Scientist: The target is the flagellar basal-body rod protein FlgC from Phenylobacterium: MFMTKVGEGGPMAIAAVALRAQQARMRIIAENIANSQTTASTPGGDPYRRQMPIFAPLKLEDGSTSVQLVRTDPDPRAFKKEYSPGHPAADPSGYVKLPNVESIVESLDFKAAQRAYEANLNVIDTSHAMEQSTMRLLQSK

The starting binder is a nanobody of 115 residues: QLQLVESGGGLVQAGGSMRLSCAASRNIRFNLMGWHRQAPGKQRELVAKILLDSTTYADSVKGRFTISRDNTKNTVYLQMNSLKVEDTAVYYCAAFDFDDSREYWGQGTQVTVSS

Predicted starting complex, target first:
Amino acid sequence: MFMTKVGEGGPMAIAAVALRAQQARMRIIAENIANSQTTASTPGGDPYRRQMPIFAPLKLEDGSTSVQLVRTDPDPRAFKKEYSPGHPAADPSGYVKLPNVESIVESLDFKAAQRAYEANLNVIDTSHAMEQSTMRLLQSK
Amino acid sequence: QLQLVESGGGLVQAGGSMRLSCAASRNIRFNLMGWHRQAPGKQRELVAKILLDSTTYADSVKGRFTISRDNTKNTVYLQMNSLKVEDTAVYYCAAFDFDDSREYWGQGTQVTVSS
Repeated sequence: MFMTKVGEGGPMAIAAVALRAQQARMRIIAENIANSQTTASTPGGDPYRRQMPIFAPLKLEDGSTSVQLVRTDPDPRAFKKEYSPGHPAADPSGYVKLPNVESIVESLDFKAAQRAYEANLNVIDTSHAMEQSTMRLLQSK
Repeated sequence: QLQLVESGGGLVQAGGSMRLSCAASRNIRFNLMGWHRQAPGKQRELVAKILLDSTTYADSVKGRFTISRDNTKNTVYLQMNSLKVEDTAVYYCAAFDFDDSREYWGQGTQVTVSS
């Protein structure tokens, strides 16, 4: 019986590692969207800051390369300000800092991650189908 | 248009269990799905959310509540165990759809926990 372990390589192992990375990416995007209107709890404070997934190559035991999520970094882009002097987060000048999250942009990024996830899932499903067909051929000979 | 219909709410004694269901009008596999609740006189709060296999829970319900889903039935579940009086609230099913960047909400189901 030939089972691929994590880190051993091959198309299924590469896809499995990448699948987990894309799941983590989608989770981060969903958190950004969930907080796209999360303003500060104190006057003049900083709102939710967009989180960015950081990927790096991951070498597997057979020398092939996949991808992994290695950390999240805060997005350094400045917060936009909105004049809303009655708002609890307003500074003394009446301005509220808004999260540096744009839901439409996050949704496009999610769709890209979804396509990558589906592609890796297809590799895994195809590898399983090929293994099942090989077993039937060996048994029927 | 995504429609969400909650069911399974009602009256339960403290320490008891209850399971809520949220039926969606279409496939929800890649939706961010969640349960929120609103107790009388309080703001609505997140209880649990799920995206694919990733789940997140509010601290007040960790270890007692479990969110899950069945994509073949387009349904999300909230299993609530060890219920407390403070869990009394209207529970709402919510979805975020990345295709149109919109939130969708059910009308809510009442959960009442008596001592």

Where does it sit?

Colleague: On a helical surface of FlgC, where Met26, Ala30, Ile33, Phe110 and Tyr117 offer largely nonpolar contacts and Arg27, Glu31 and Lys111 supply charges. All three of the nanobody's CDR loops take part. Numbering runs sequentially along each chain, without an antibody scheme. The structures and outcomes here are all computed, and none is measured.

Scientist: The starting nanobody is our working design, then. What does Lys49His/Phe98Val do to it?

Colleague: The pair is predicted to impair binding. The binder's Lys49, in CDR2, forms a salt bridge with target Glu31, while its Phe98, in CDR3, rests against target Ala30, Ile33 and Phe110. Histidine is shorter than lysine and usually neutral, and valine covers less surface than phenylalanine. Either could matter, but the variant has no reliable pose to inspect.

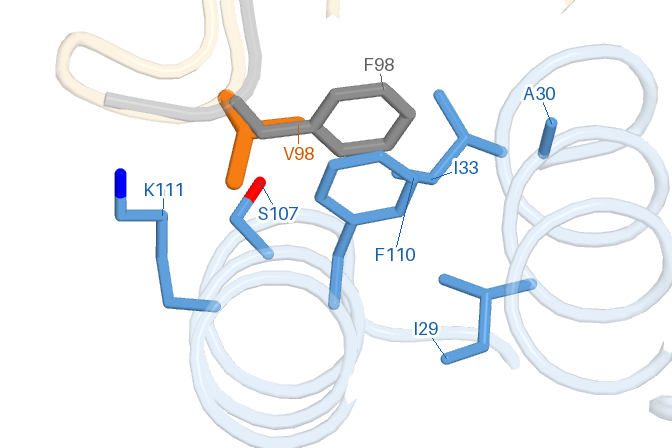
Phe98Val is overlaid on the earlier pose, with the old side chain gray, the new one orange and target residues including Ala30, Ile33 and Phe110 blue. Dashes in these pictures mark polar contacts in a single prediction; the text follows the consensus of the predictions, so the two can differ.

Scientist: How about Leu51Glu/Asp53Phe, both in CDR2?

Colleague: These mutations are predicted to impair binding too. The binder's Leu51 lies against target Met26 and Phe110, whereas its Asp53 only grazes target Gln23. The new contacts are uncertain. Putting a charge on a nonpolar patch is a plausible cost, though I cannot separate it from the added phenylalanine.

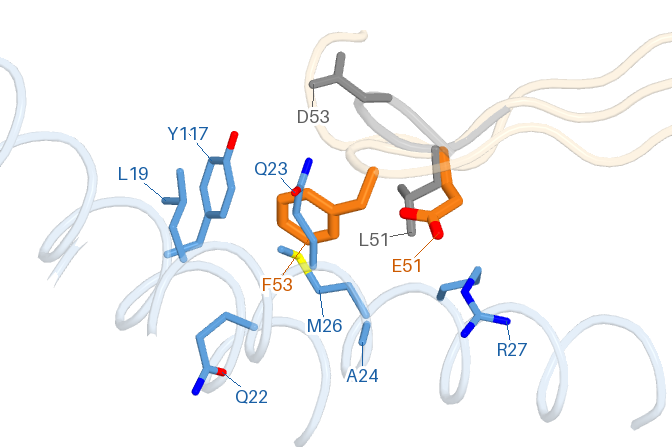
Leu51Glu/Asp53Phe is superimposed on the earlier pose near target Gln23, Met26 and Arg27.

Scientist: And Phe30Pro/Leu32Tyr in CDR1?

Colleague: The prediction is impaired binding. The binder's Phe30 spans target Gln114, Tyr117 and Glu118, and its Leu32 meets target Ala30. Proline removes the aromatic ring and constrains the loop, while tyrosine may be too bulky. Both are inferences, since this variant cannot be placed with confidence.

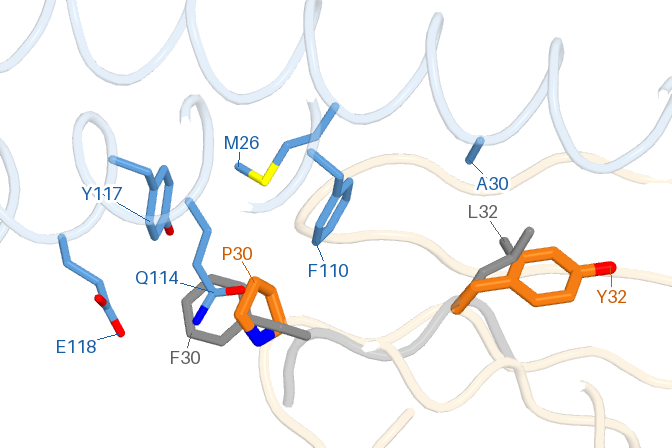
Phe30Pro/Leu32Tyr is laid onto the earlier pose beside target Ala30, Gln114, Tyr117 and Glu118.

Scientist: What happens with Asp99Tyr/Ser101Ile in CDR3?

Colleague: That combination is predicted to impair binding. The binder's Asp99 makes a salt bridge to target Lys111, and its Ser101 hydrogen-bonds to target Ser107. Tyrosine lacks the charge and isoleucine lacks the hydroxyl, so both links may suffer, but no dependable pose shows which does.

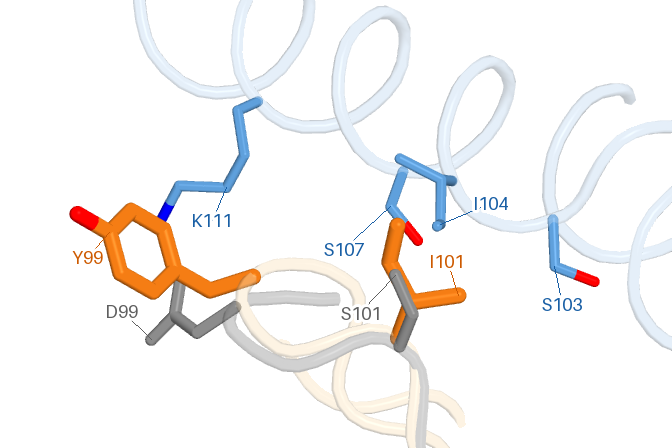
Asp99Tyr/Ser101Ile is overlaid on the earlier pose with target Ser103, Ile104, Ser107 and Lys111.

Scientist: Next comes Leu52Ala/Ser101Thr.

Colleague: Again, binding is predicted to be impaired, so the working design is still the starting one. The binder's Leu52, in CDR2, touches target Gln23, Met26 and Tyr117. Alanine offers much less surface, whereas threonine keeps a hydroxyl that might still reach target Ser107. The variant's placement is unresolved, and neither mutation can be blamed alone.

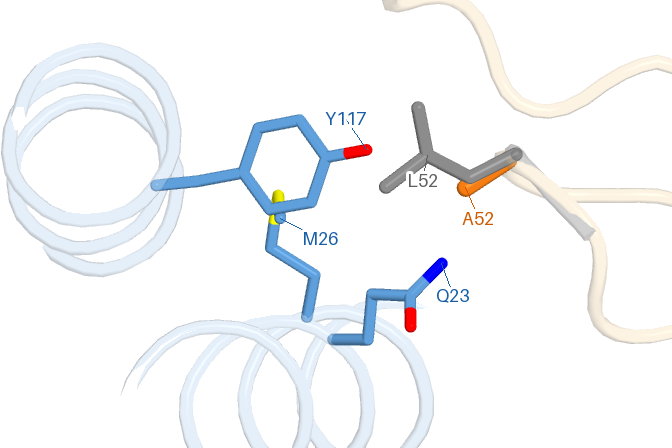
Leu52Ala is superimposed on the earlier pose near target Gln23, Met26 and Tyr117.

Scientist: What does the round with Ser54Glu/Thr56Ser give?

Colleague: It is predicted to improve binding greatly, and both CDR2 mutations enter the working design. The binder's Glu54 lies against target Arg27, as the serine does before it. A longer, negative side chain plausibly suits that arginine, although no salt bridge is modelled. Binder position 56 has no consistent target contact with either side chain. That makes the glutamate the easier explanation, but the gain belongs to the pair.

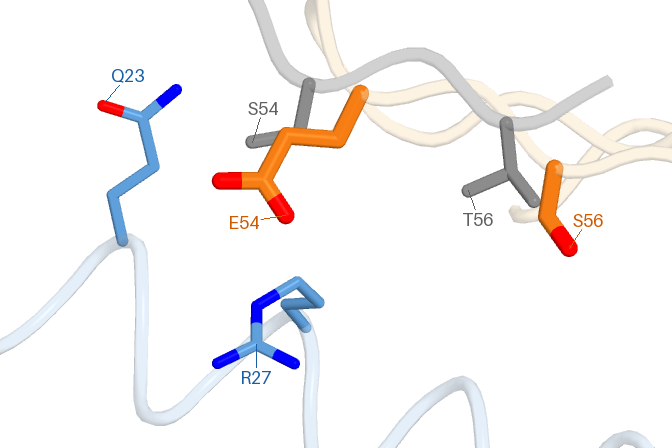
Ser54Glu/Thr56Ser is shown with target Gln23 and Arg27.

Scientist: On that background, what about Leu51Val?

Colleague: Valine is predicted to improve binding, and it is carried forward. Leucine here contacts target Met26 and Phe110, while valine contacts target Ala30 and Phe110. The binder's Leu32 also gains a contact with target Ile33. A smaller side chain that stays nonpolar may let the neighbouring residues settle more snugly against the helix.

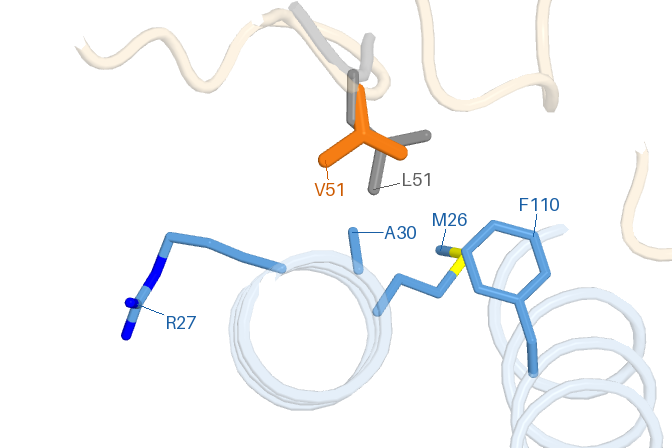
Leu51Val appears among target Met26, Arg27, Ala30 and Phe110.

Scientist: How does Lys49Arg fare?

Colleague: It is predicted to impair binding severely, so lysine stays. Both side chains form the salt bridge with target Glu31 and touch target Ala34. Elsewhere, target Ile33 loses its contact with the binder's Leu32 and gains one with its Phe98. Arginine's broader head might disturb nearby packing, but the contacts do not explain so large a drop.

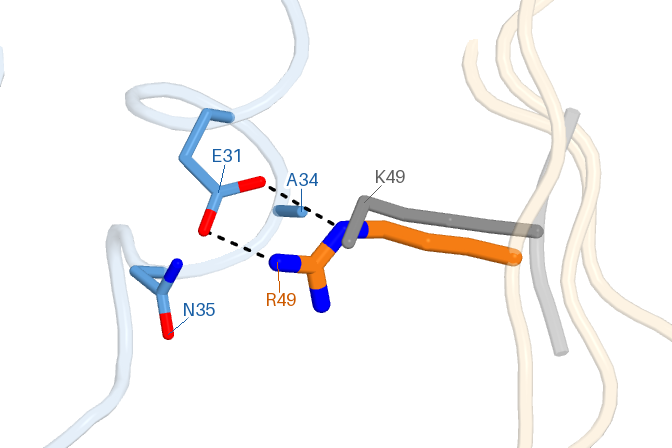
Lys49Arg is shown beside target Glu31, Ala34 and Asn35.

Scientist: And Phe96Leu in CDR3?

Colleague: A large impairment of binding is predicted. Phenylalanine reaches target Ile33, but leucine makes no lasting contact, and the nanobody shifts. The binder's Lys49 loses its salt bridge to target Glu31, its Leu32 leaves target Ala30, and its Phe30 leaves target Glu118. New hydrogen bonds join binder Arg29 to target Tyr117 and binder Lys49 to the backbone of target Ile33, a residue that binder Val51 now touches too. These apparently fail to compensate, suggesting that the ring helps set the whole pose.

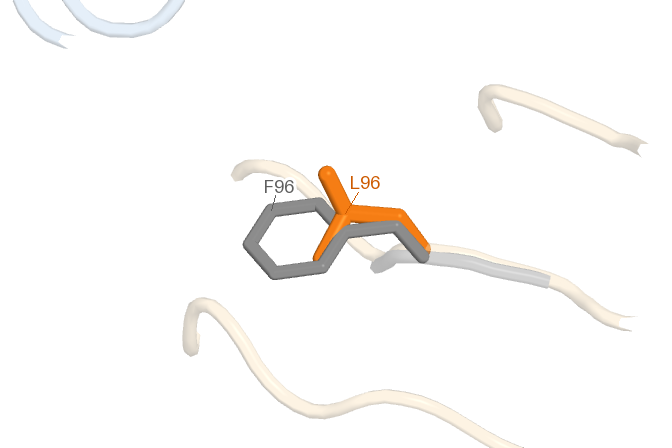
Phe96Leu is shown with the old binder laid onto the new pose and no target residue close enough to draw.

Scientist: What about Phe30Glu/Phe98Asp?

Colleague: Together they are predicted to impair binding sharply. In the working design, Phe30 covers target Gln114, Tyr117 and Glu118, and Phe98 covers target Ala30, Ser107 and Phe110. The variant yields no trustworthy pose. Carboxylates are costly to bury, and the new glutamate might also repel target Glu118, but each mutation's share is unknown.

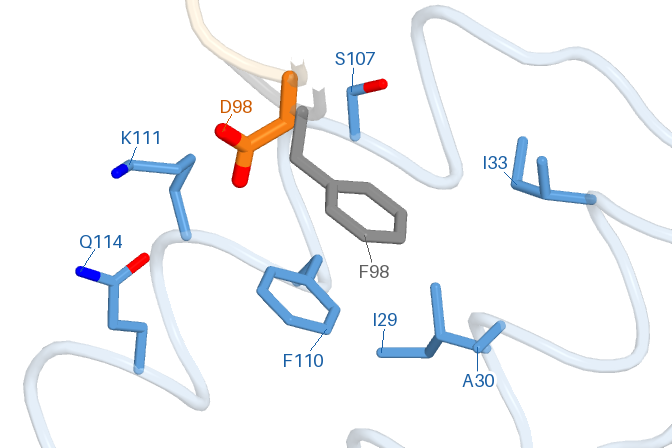
Phe98Asp is overlaid on the earlier pose near target Ala30, Ile33, Ser107 and Phe110.

Scientist: What does Arg29Glu do in CDR1?

Colleague: Predicted binding is essentially unchanged, and the mutation is not kept. Arginine only brushes target Tyr117 and Leu121, and glutamate has no persistent contact. The binder's Val51 picks up target Arg27 and its Phe98 picks up target Ile33, without a net benefit. Tolerating a charge reversal suggests that this position is peripheral.

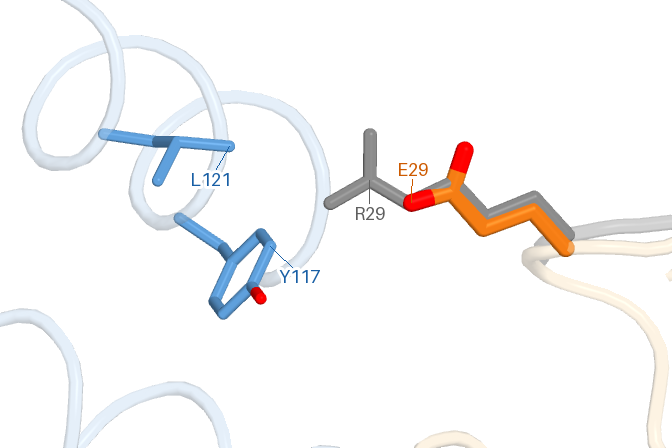
Arg29Glu is shown with target Tyr117 and Leu121.

Scientist: And Leu32Asp?

Colleague: That is predicted to impair binding strongly. The binder's Leu32 sits against target Ala30 and Ile33, whose side chains offer nothing to stabilize a charge. Aspartate's contacts cannot be assigned with confidence, but it would probably give up water there with little in return.

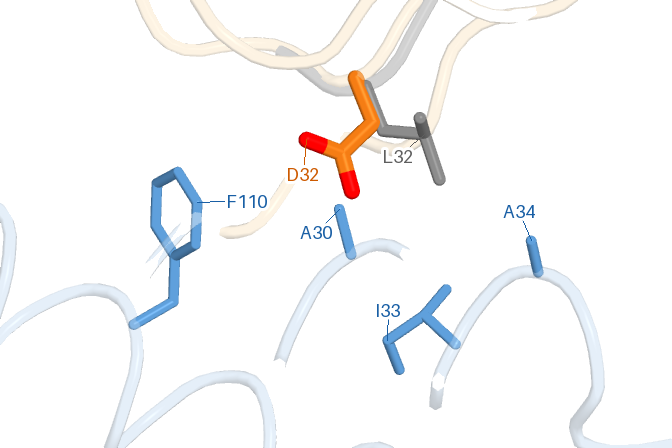
Leu32Asp is laid onto the earlier pose among target Ala30, Ile33, Ala34 and Phe110.

Scientist: How does the round with Phe30Asn turn out?

Colleague: Binding is predicted to be greatly impaired. Where the ring spans target Gln114, Tyr117 and Glu118, asparagine merely skims the glutamine, and the nanobody moves. Its Val51, Leu52 and Phe98 lose contact with target Ala30, Gln23 and Ser107, respectively. Its Lys49 now touches target Ala30, and its Gln43 hydrogen-bonds to target Thr39 and the backbone of target Ala40. I infer that the broad ring anchors CDR1, which also fits the paired rounds with proline and glutamate here.

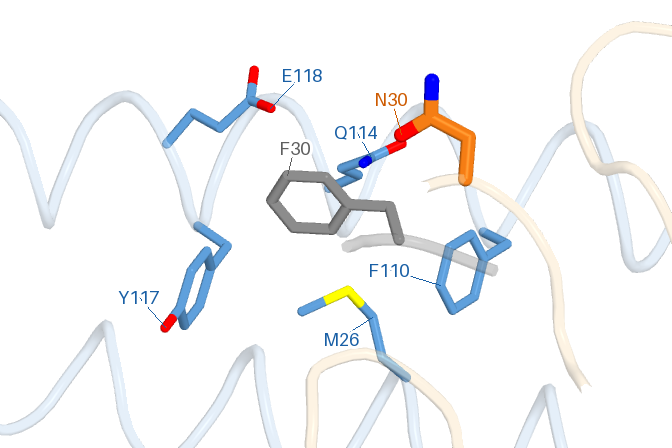
Phe30Asn appears with target Met26, Phe110, Gln114, Tyr117 and Glu118.

Scientist: What follows from Leu52Ser?

Colleague: Serine is predicted to impair binding by a wide margin. Leucine nestles against target Gln23 and Met26, while serine hardly reaches them. The position seems to need nonpolar bulk, consistent with the earlier pair containing alanine.

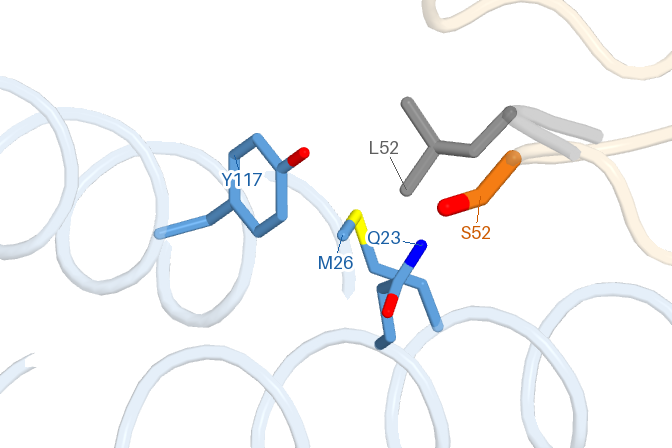
Leu52Ser is shown beside target Gln23, Met26 and Tyr117.

Scientist: What about Asp99Trp?

Colleague: The prediction is severely impaired binding. Tryptophan cannot replace aspartate's salt bridge to target Lys111, and no clear pose emerges. Tyrosine in the earlier pair is also large and uncharged, so lost charge, added bulk or both could be responsible.

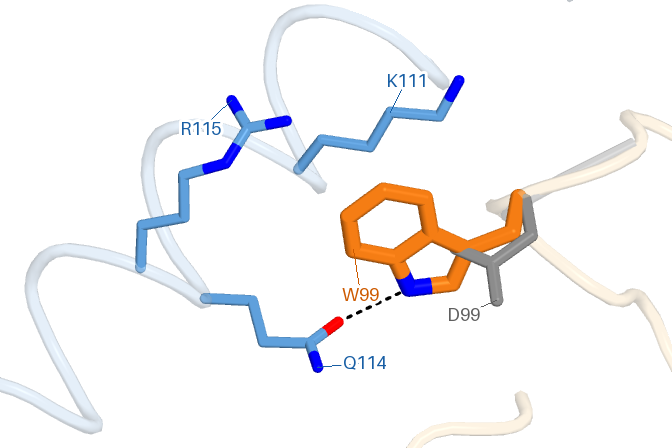
Asp99Trp is superimposed on the earlier pose near target Lys111, Gln114 and Arg115.

Scientist: And Asp53Ser?

Colleague: It leaves predicted binding about the same, so the working design keeps aspartate. Neither side chain holds a steady contact with the target, which may explain the tolerance. The binder's Asp99 adds some packing against target Lys111, to no evident advantage.

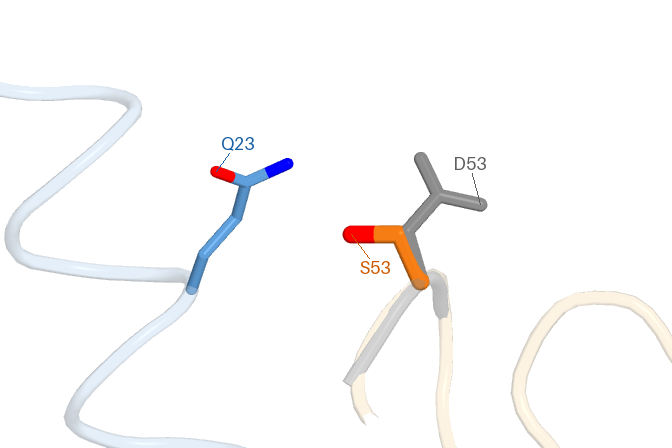
Asp53Ser is shown with target Gln23.

Scientist: Which design comes out best overall?

Colleague: The one carrying Leu51Val/Ser54Glu/Thr56Ser: QLQLVESGGGLVQAGGSMRLSCAASRNIRFNLMGWHRQAPGKQRELVAKIVLDETSYADSVKGRFTISRDNTKNTVYLQMNSLKVEDTAVYYCAAFDFDDSREYWGQGTQVTVSS

These mutations are predicted to improve binding greatly over the start, with moderate confidence in the modelled interface.

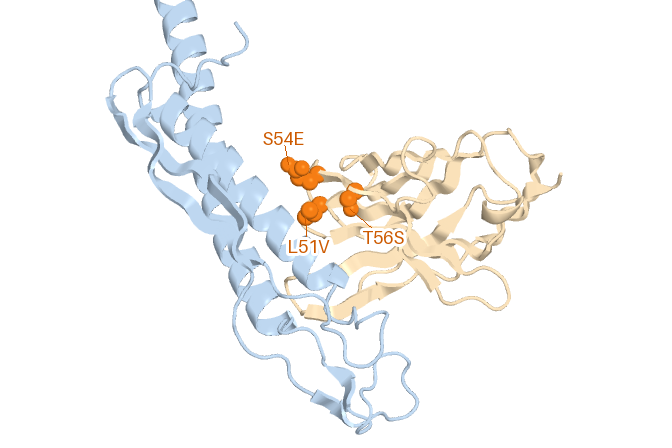
The whole final complex shows the target in pale blue and the binder in pale orange, with the Leu51Val/Ser54Glu/Thr56Ser side chains as orange spheres.

Scientist: So what does this target want from a binder?

Colleague: The predictions favor closely fitted nonpolar side chains against its helices. On the binder, that means aromatic Phe30 over target Gln114, Tyr117 and Glu118, and aromatic Phe96 on target Ile33. Binder Phe98 against target Ala30 and Phe110 fits the pattern, though it changes only in pairs. The binder's Leu32 suits target Ala30 and Ile33, its Leu52 suits target Gln23 and Met26, and its position 51 favors compact valine over leucine.

They also favor matched polar partners: binder Lys49 with target Glu31, and binder Asp99 with target Lys111. Binder Glu54 beside target Arg27 is favored in combination with binder Ser56. The hydrogen bond from binder Ser101 to target Ser107 is retained, though its own worth is not isolated.

The predictions argue against putting charged or small polar residues at the nonpolar contacts, or a bulky neutral ring in place of the binder's Asp99. Even the conservative Lys49Arg and Phe96Leu are strongly disfavored, so shape appears to matter as well as chemical class. Binder positions 29 and 53 tolerate Arg29Glu and Asp53Ser, but neither offers a predicted gain.